# A nanobody against the strands of elongation factor 1-beta

The surface we are covering belongs to archaeal elongation factor 1-beta. It is a patch of beta strands, where valines and a phenylalanine lie among a histidine, an arginine and several glutamates, together with a hydrophobic tail ending in leucine and methionine.

Here is the target: MGEVGVRYKIMCDPDSDVSADNIAASINDMTSEVGVVHTVETKPLAFGLMFVEAFCVIEEGDGTVDAFEDAIRAIDGVGEIQVIEIGRLM

And here is the starting nanobody: EVQLVESGGGLVQPGGSLRLSCAASGFTVSTSLMSWVRQAPGKGLEWIGRIISSGNKRYNPSLKSLVTISRDNSKNTLYLQMNSLRAEDTATYYCARYDPYGPPFLEIWGQGTTVTVSS

Every binding verdict here comes from scoring a predicted structure, so both structures and outcomes are computed rather than measured. Numbering runs sequentially along each chain, not by an antibody scheme. Each step edits the best nanobody so far, which we call the template.

## CDR2 and its neighbouring loops

We begin in CDR2 with asparagine 56 to arginine, and the design ranks lower. The asparagine only grazes the target's Val36. The variant cannot be placed on the target with confidence, so the contacts leave this loss unexplained.

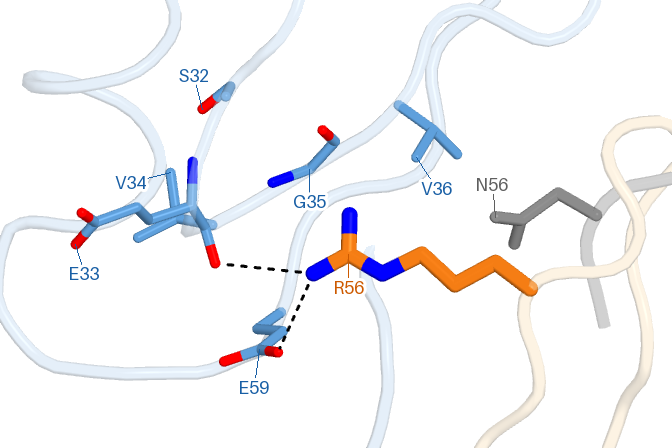
Asparagine 56 to arginine near the target's Val36 and Glu59, with the old side chain gray, the new one orange and target residues blue. Throughout, dashed lines are the polar contacts of just the one model drawn; the description keeps to bonds found in a majority of the models.

The next step combines arginine 50 to asparagine and serine 53 to histidine in CDR2 with phenylalanine 105 to tryptophan in CDR3. Together they are predicted to diminish binding. In the template, Arg50 forms a salt bridge with the target's Glu3, Ser53 hydrogen-bonds to the target's His38, and Phe105 lies across the target's Gly5, Phe55 and Gly87. Glycines leave room for a ring to lie flat on a sheet. Any of these fits could suffer, but we have no reliable pose to tell us which.

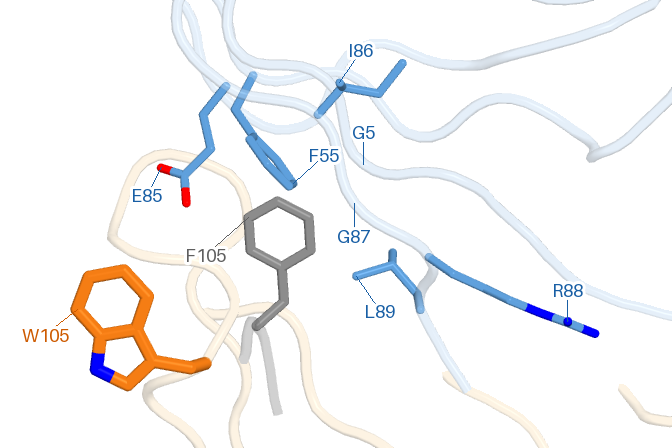
Phenylalanine 105 to tryptophan, laid onto the template's pose beside the target's Gly5, Phe55 and Gly87.

With leucine 33 to alanine in CDR1 and proline 100 to asparagine in CDR3, the nanobody is predicted to bind more weakly. Its Leu33 rests on the target's His38 and Val57, and its Pro100 on the target's Phe55. The new arrangement is uncertain, though less hydrophobic cover is a plausible cost.

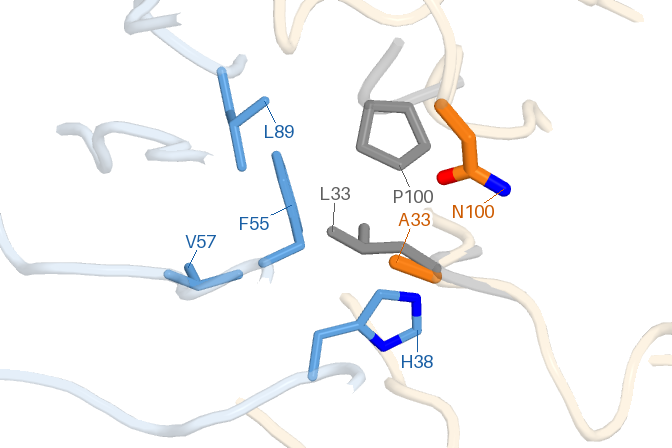
Leucine 33 to alanine and proline 100 to asparagine, overlaid on the template's pose near the target's His38, Phe55 and Val57.

Now take isoleucine 52 to glutamine in CDR2 and tyrosine 98 to isoleucine in CDR3. The pair ranks lower, so the starting design remains our template. The original isoleucine sits against the target's Val36 and His38, and the tyrosine against its Leu89. A polar glutamine may suit the valine poorly, but the edits come together and yield no trustworthy pose.

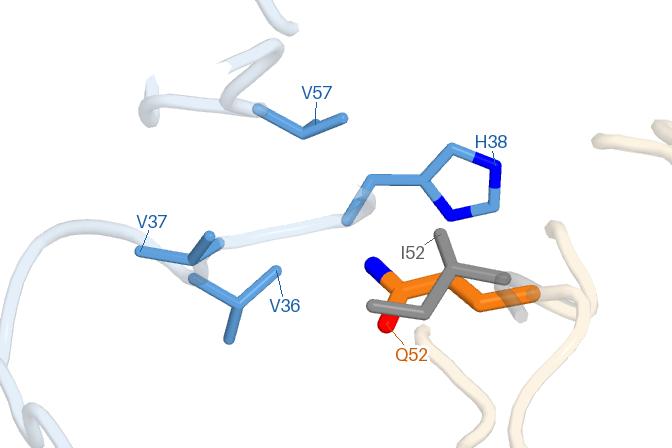
Isoleucine 52 to glutamine beside the target's Val36, His38 and Val57.

Serine 53 to asparagine in CDR2, with tyrosine 98 to phenylalanine and proline 100 to valine in CDR3, is predicted to boost binding. The binder's Asn53 keeps serine's hydrogen bonds to the target's His38 and adds packing against it. Its Phe98 still meets the target's Leu89, although its Phe105 loses that contact.

The new valine touches the target's His38 as well as Phe55, and makes a backbone hydrogen bond to the target's Arg7. Releasing proline's ring may let the loop settle differently, but no single edit can take the credit. All three enter the template.

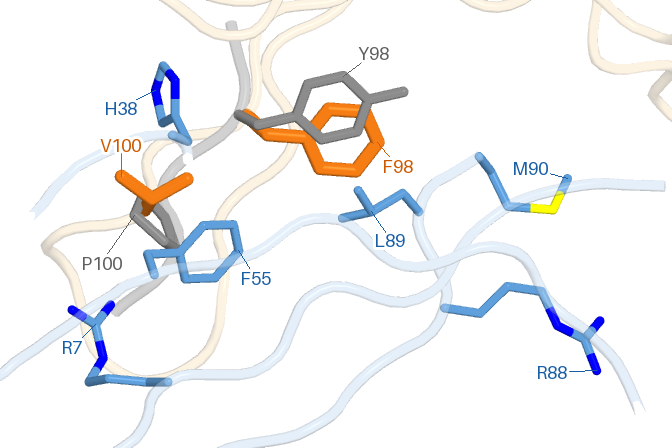
Proline 100 to valine and tyrosine 98 to phenylalanine, with the target's Arg7, His38, Phe55 and Leu89.

## Around the target's Glu3, Glu59 and His38

Next come arginine 58 to phenylalanine in CDR2 and proline 104 to alanine in CDR3, and the design ranks far lower. The arginine forms salt bridges with the target's Glu3 and Glu59 and a hydrogen bond to its Gly2 backbone, while the proline just brushes its Glu85. No dependable pose emerges, but a phenyl ring cannot supply those polar bonds.

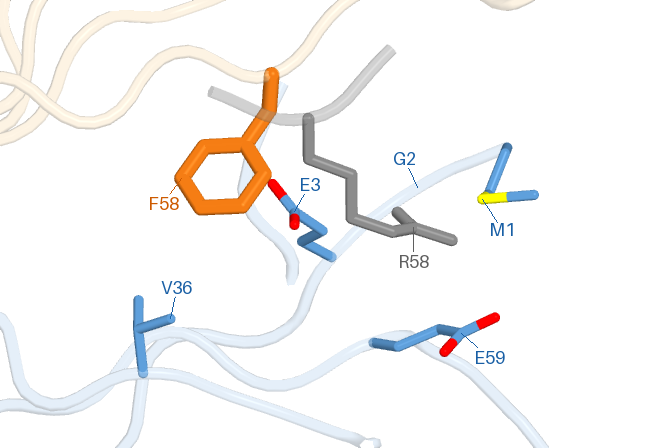
Arginine 58 to phenylalanine near the target's Gly2, Glu3 and Glu59.

Within CDR2, we try arginine 50 to leucine, isoleucine 52 to leucine and arginine 58 to phenylalanine. This nanobody is predicted to bind far more weakly. Both positive partners of the target's Glu3 disappear, and the side chain over its Val36 changes shape. Lost charge pairing is a likely cause, though the new contacts are unresolved.

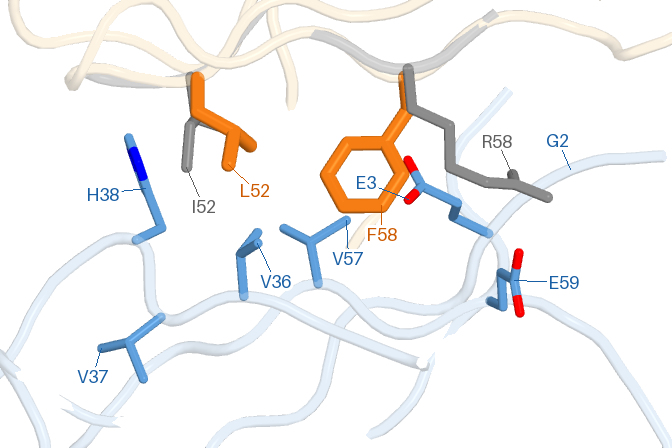
Arginine 58 to phenylalanine and isoleucine 52 to leucine, laid onto the template's pose by the target's Glu3, Val36, His38 and Glu59.

Pairing serine 35 to leucine in CDR1 with asparagine 53 to threonine in CDR2 gives a design that ranks much lower. The serine has no lasting target contact, whereas the asparagine holds the target's His38. Leucine might crowd the nanobody's own fold, or branched threonine might fit the histidine badly. Without a clear pose, both remain guesses.

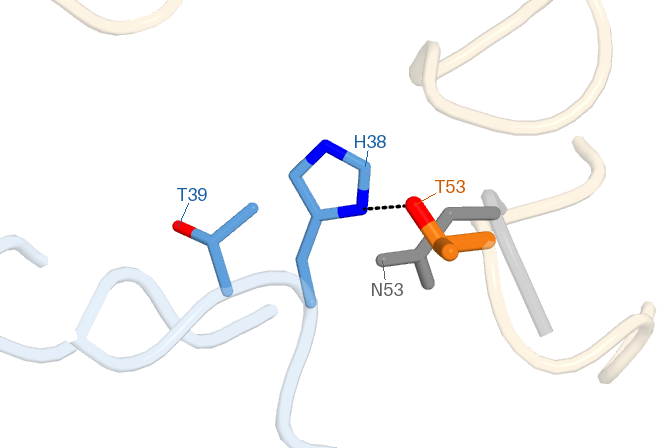
Asparagine 53 to threonine beside the target's His38 and Thr39.

What about asparagine 53 to serine with arginine 58 to lysine, both in CDR2? They are predicted to diminish binding, and the template stands. The variant's placement is unsure, but serine lacked asparagine's packing on the target's His38 earlier. Lysine keeps the charge, yet may bridge the target's Glu3 and Glu59 less well than arginine's broad tip.

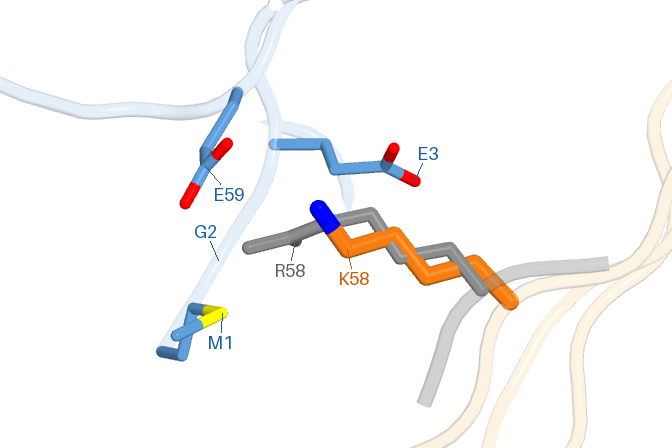
Arginine 58 to lysine with the target's Gly2, Glu3 and Glu59.

## CDR3, the strands and the tail

In CDR3, we make phenylalanine 98 to leucine and leucine 106 to threonine. The result is predicted to bind far more tightly. Where the ring reached only the target's Leu89, the new leucine reaches its Phe55 too, perhaps because a flexible side chain fits between them better. The binder's Pro103 gains packing on the target's Arg7, and its Phe105 recovers the target's Leu89. Binder position 106 makes no steady target contact before or after, but could matter through loop shape. We carry both edits forward.

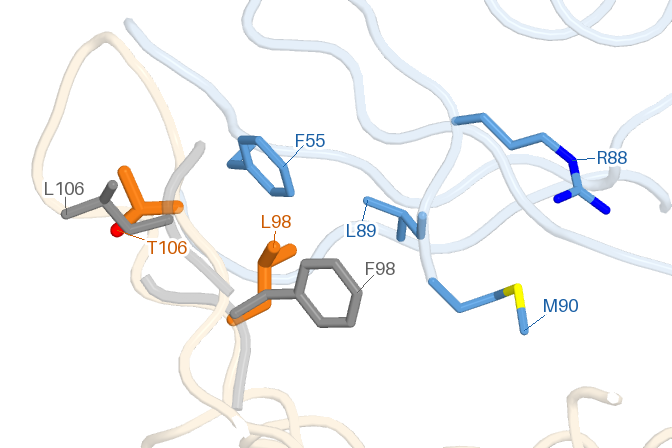
Phenylalanine 98 to leucine and leucine 106 to threonine, with the target's Phe55, Leu89 and Met90.

Further along CDR3, glutamate 107 to tyrosine ranks higher and joins the template. Glutamate hardly reaches the target's Met90, whereas tyrosine packs against it and hydrogen-bonds to its backbone. The nanobody's framework Trp109 now meets that methionine too. This edit stands alone, and its benefit probably comes from offering the tail both a nonpolar face and a polar partner.

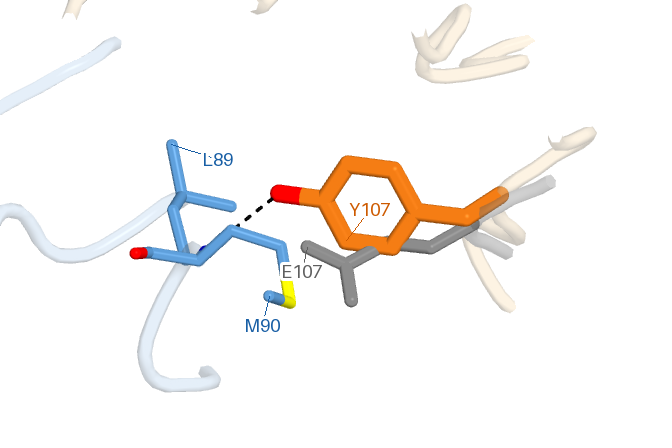
Glutamate 107 to tyrosine beside the target's Leu89 and Met90.

The following step joins asparagine 53 to serine in CDR2 with proline 104 to glutamate in CDR3, and it ranks far lower. Serine preserves the hydrogen bonds to the target's His38 but gives up the packing. Proline only skimmed the target's Arg7 and Glu85, and the new glutamate gains a backbone hydrogen bond to the latter. However, the binder's Pro103 stops packing on that same Glu85, and its Phe105 loses a backbone bond there while picking up the target's Ile86. Proline may be holding its neighbours in position.

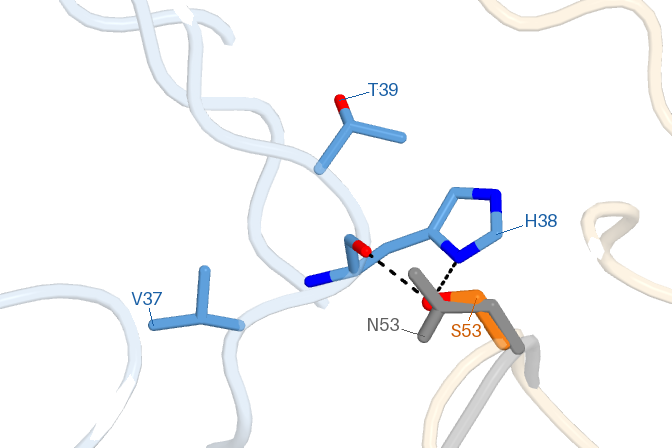
Asparagine 53 to serine with the target's Val37, His38 and Thr39.

Arginine 58 to proline in CDR2, together with leucine 98 to tryptophan in CDR3, is predicted to diminish binding sharply. In this template the arginine lies against the target's Glu3 and Glu59, and the leucine against its Phe55 and Leu89. We get no convincing pose; proline could distort the backbone, and tryptophan could be too bulky.

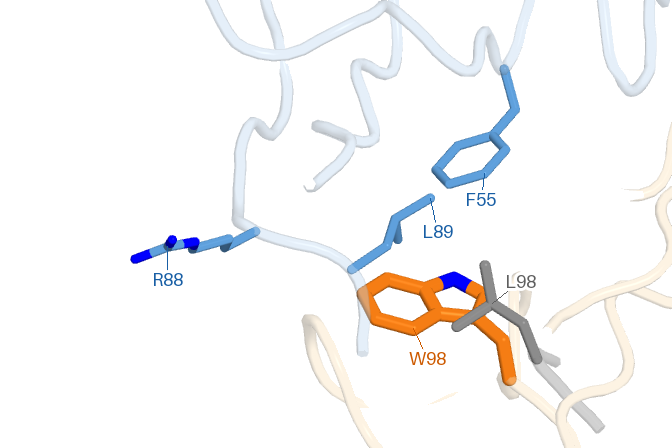
Leucine 98 to tryptophan near the target's Phe55, Arg88 and Leu89.

On its own, valine 100 to tryptophan in CDR3 ranks far lower. The backbone bond to the target's Arg7 survives, as does contact with its Phe55. But the large ring meets the target's Thr39 and Glu41 instead of His38, and the binder's Pro103 comes off the target's Glu85. A compact side chain seems to fit this spot better.

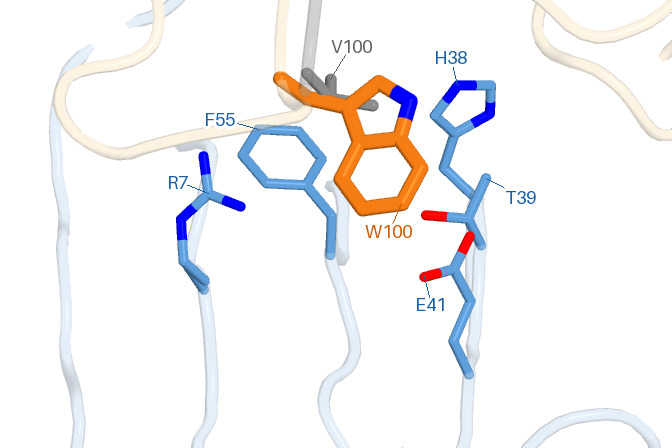
Valine 100 to tryptophan among the target's Arg7, His38, Thr39, Glu41 and Phe55.

## CDR1 and CDR3 around the target's His38 and Leu89

Moving to CDR1, leucine 33 to tyrosine gives a nanobody predicted to bind more weakly. Leucine here packs only against the target's His38, and tyrosine adds its Val57 and Leu89. Yet the binder's Pro103 again loses the target's Glu85, which suggests that the added bulk shifts CDR3.

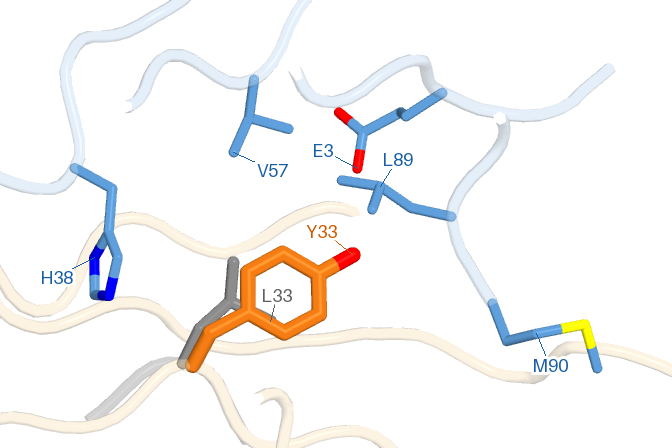
Leucine 33 to tyrosine with the target's His38, Val57 and Leu89.

Also in CDR1, threonine 31 to serine leaves the ranking about level, and we keep the threonine. Either side chain makes only glancing contact with the target's His38, so the extra methyl group appears to matter little.

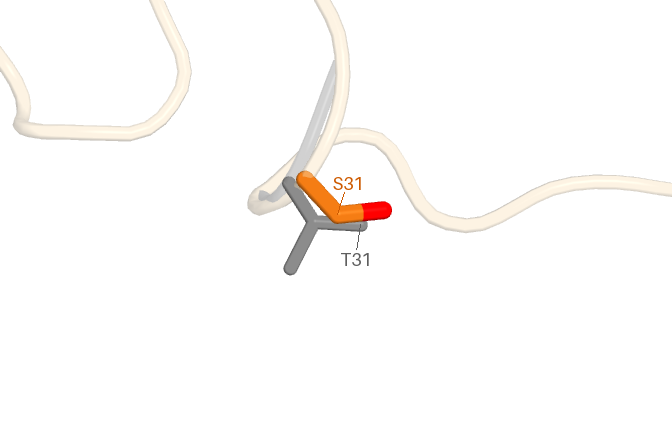
Threonine 31 to serine, with no target residue close enough to be drawn.

Back in CDR3, leucine 98 to phenylalanine with proline 104 to histidine ranks far lower. Phenylalanine touches the target's Phe55 and Leu89 just as leucine does, so reaching both is not enough by itself. Histidine, like proline, only brushes the target's Glu85.

Elsewhere, the binder's Val37, Pro103 and Phe105 lose the target's Met90, Glu85 and Leu89, respectively. Its Leu33 and Tyr107 gain the target's Leu89, and its Phe105 gains the target's Ile86. The interface seems to settle less favorably, and either edit could be responsible.

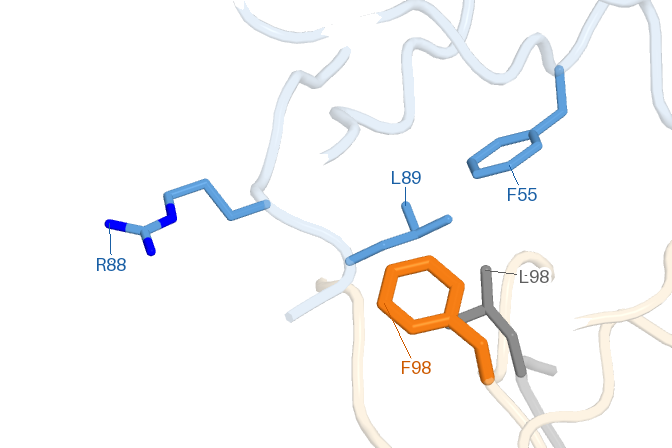
Leucine 98 to phenylalanine beside the target's Phe55, Arg88 and Leu89.

## The whole interface

Our best design carries Asn53, Leu98, Val100, Thr106 and Tyr107. It ranks far higher than the start, and its interface is predicted with confidence.

Here is its sequence: EVQLVESGGGLVQPGGSLRLSCAASGFTVSTSLMSWVRQAPGKGLEWIGRIINSGNKRYNPSLKSLVTISRDNSKNTLYLQMNSLRAEDTATYYCARLDVYGPPFTYIWGQGTTVTVSS

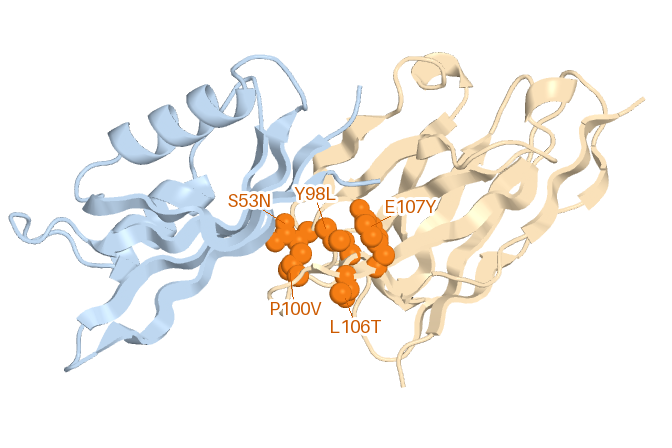
The final complex, with the target pale blue, the binder pale orange and side chains that differ from the start as orange spheres.

So what does this target want? Over its Phe55 and Leu89, the predictions favor moderately sized hydrophobic side chains, the binder's Leu98 and Val100, alongside the ring of its Phe105. Around the target's His38, they favor hydrogen bonding and packing from the binder's Asn53, flanked by its aliphatic Leu33 and Ile52.

At the target's acidic Glu3 and Glu59, the favored designs keep the binder's Arg50 and Arg58. Near the target's Arg7 and Glu85 they keep the binder's Pro103 and Pro104, with Thr106 further along the loop. They surround the target's Met90 with the binder's Tyr107 and its nonpolar framework residues Val37, Leu45, Trp47 and Trp109.

The predictions argue against large aromatics at binder positions 33 and 100, even when these add contacts, and against arginine at 56. They also discourage replacing the two CDR2 arginines or Pro104, or putting tryptophan at 98, although those warnings rest on edits made in combination.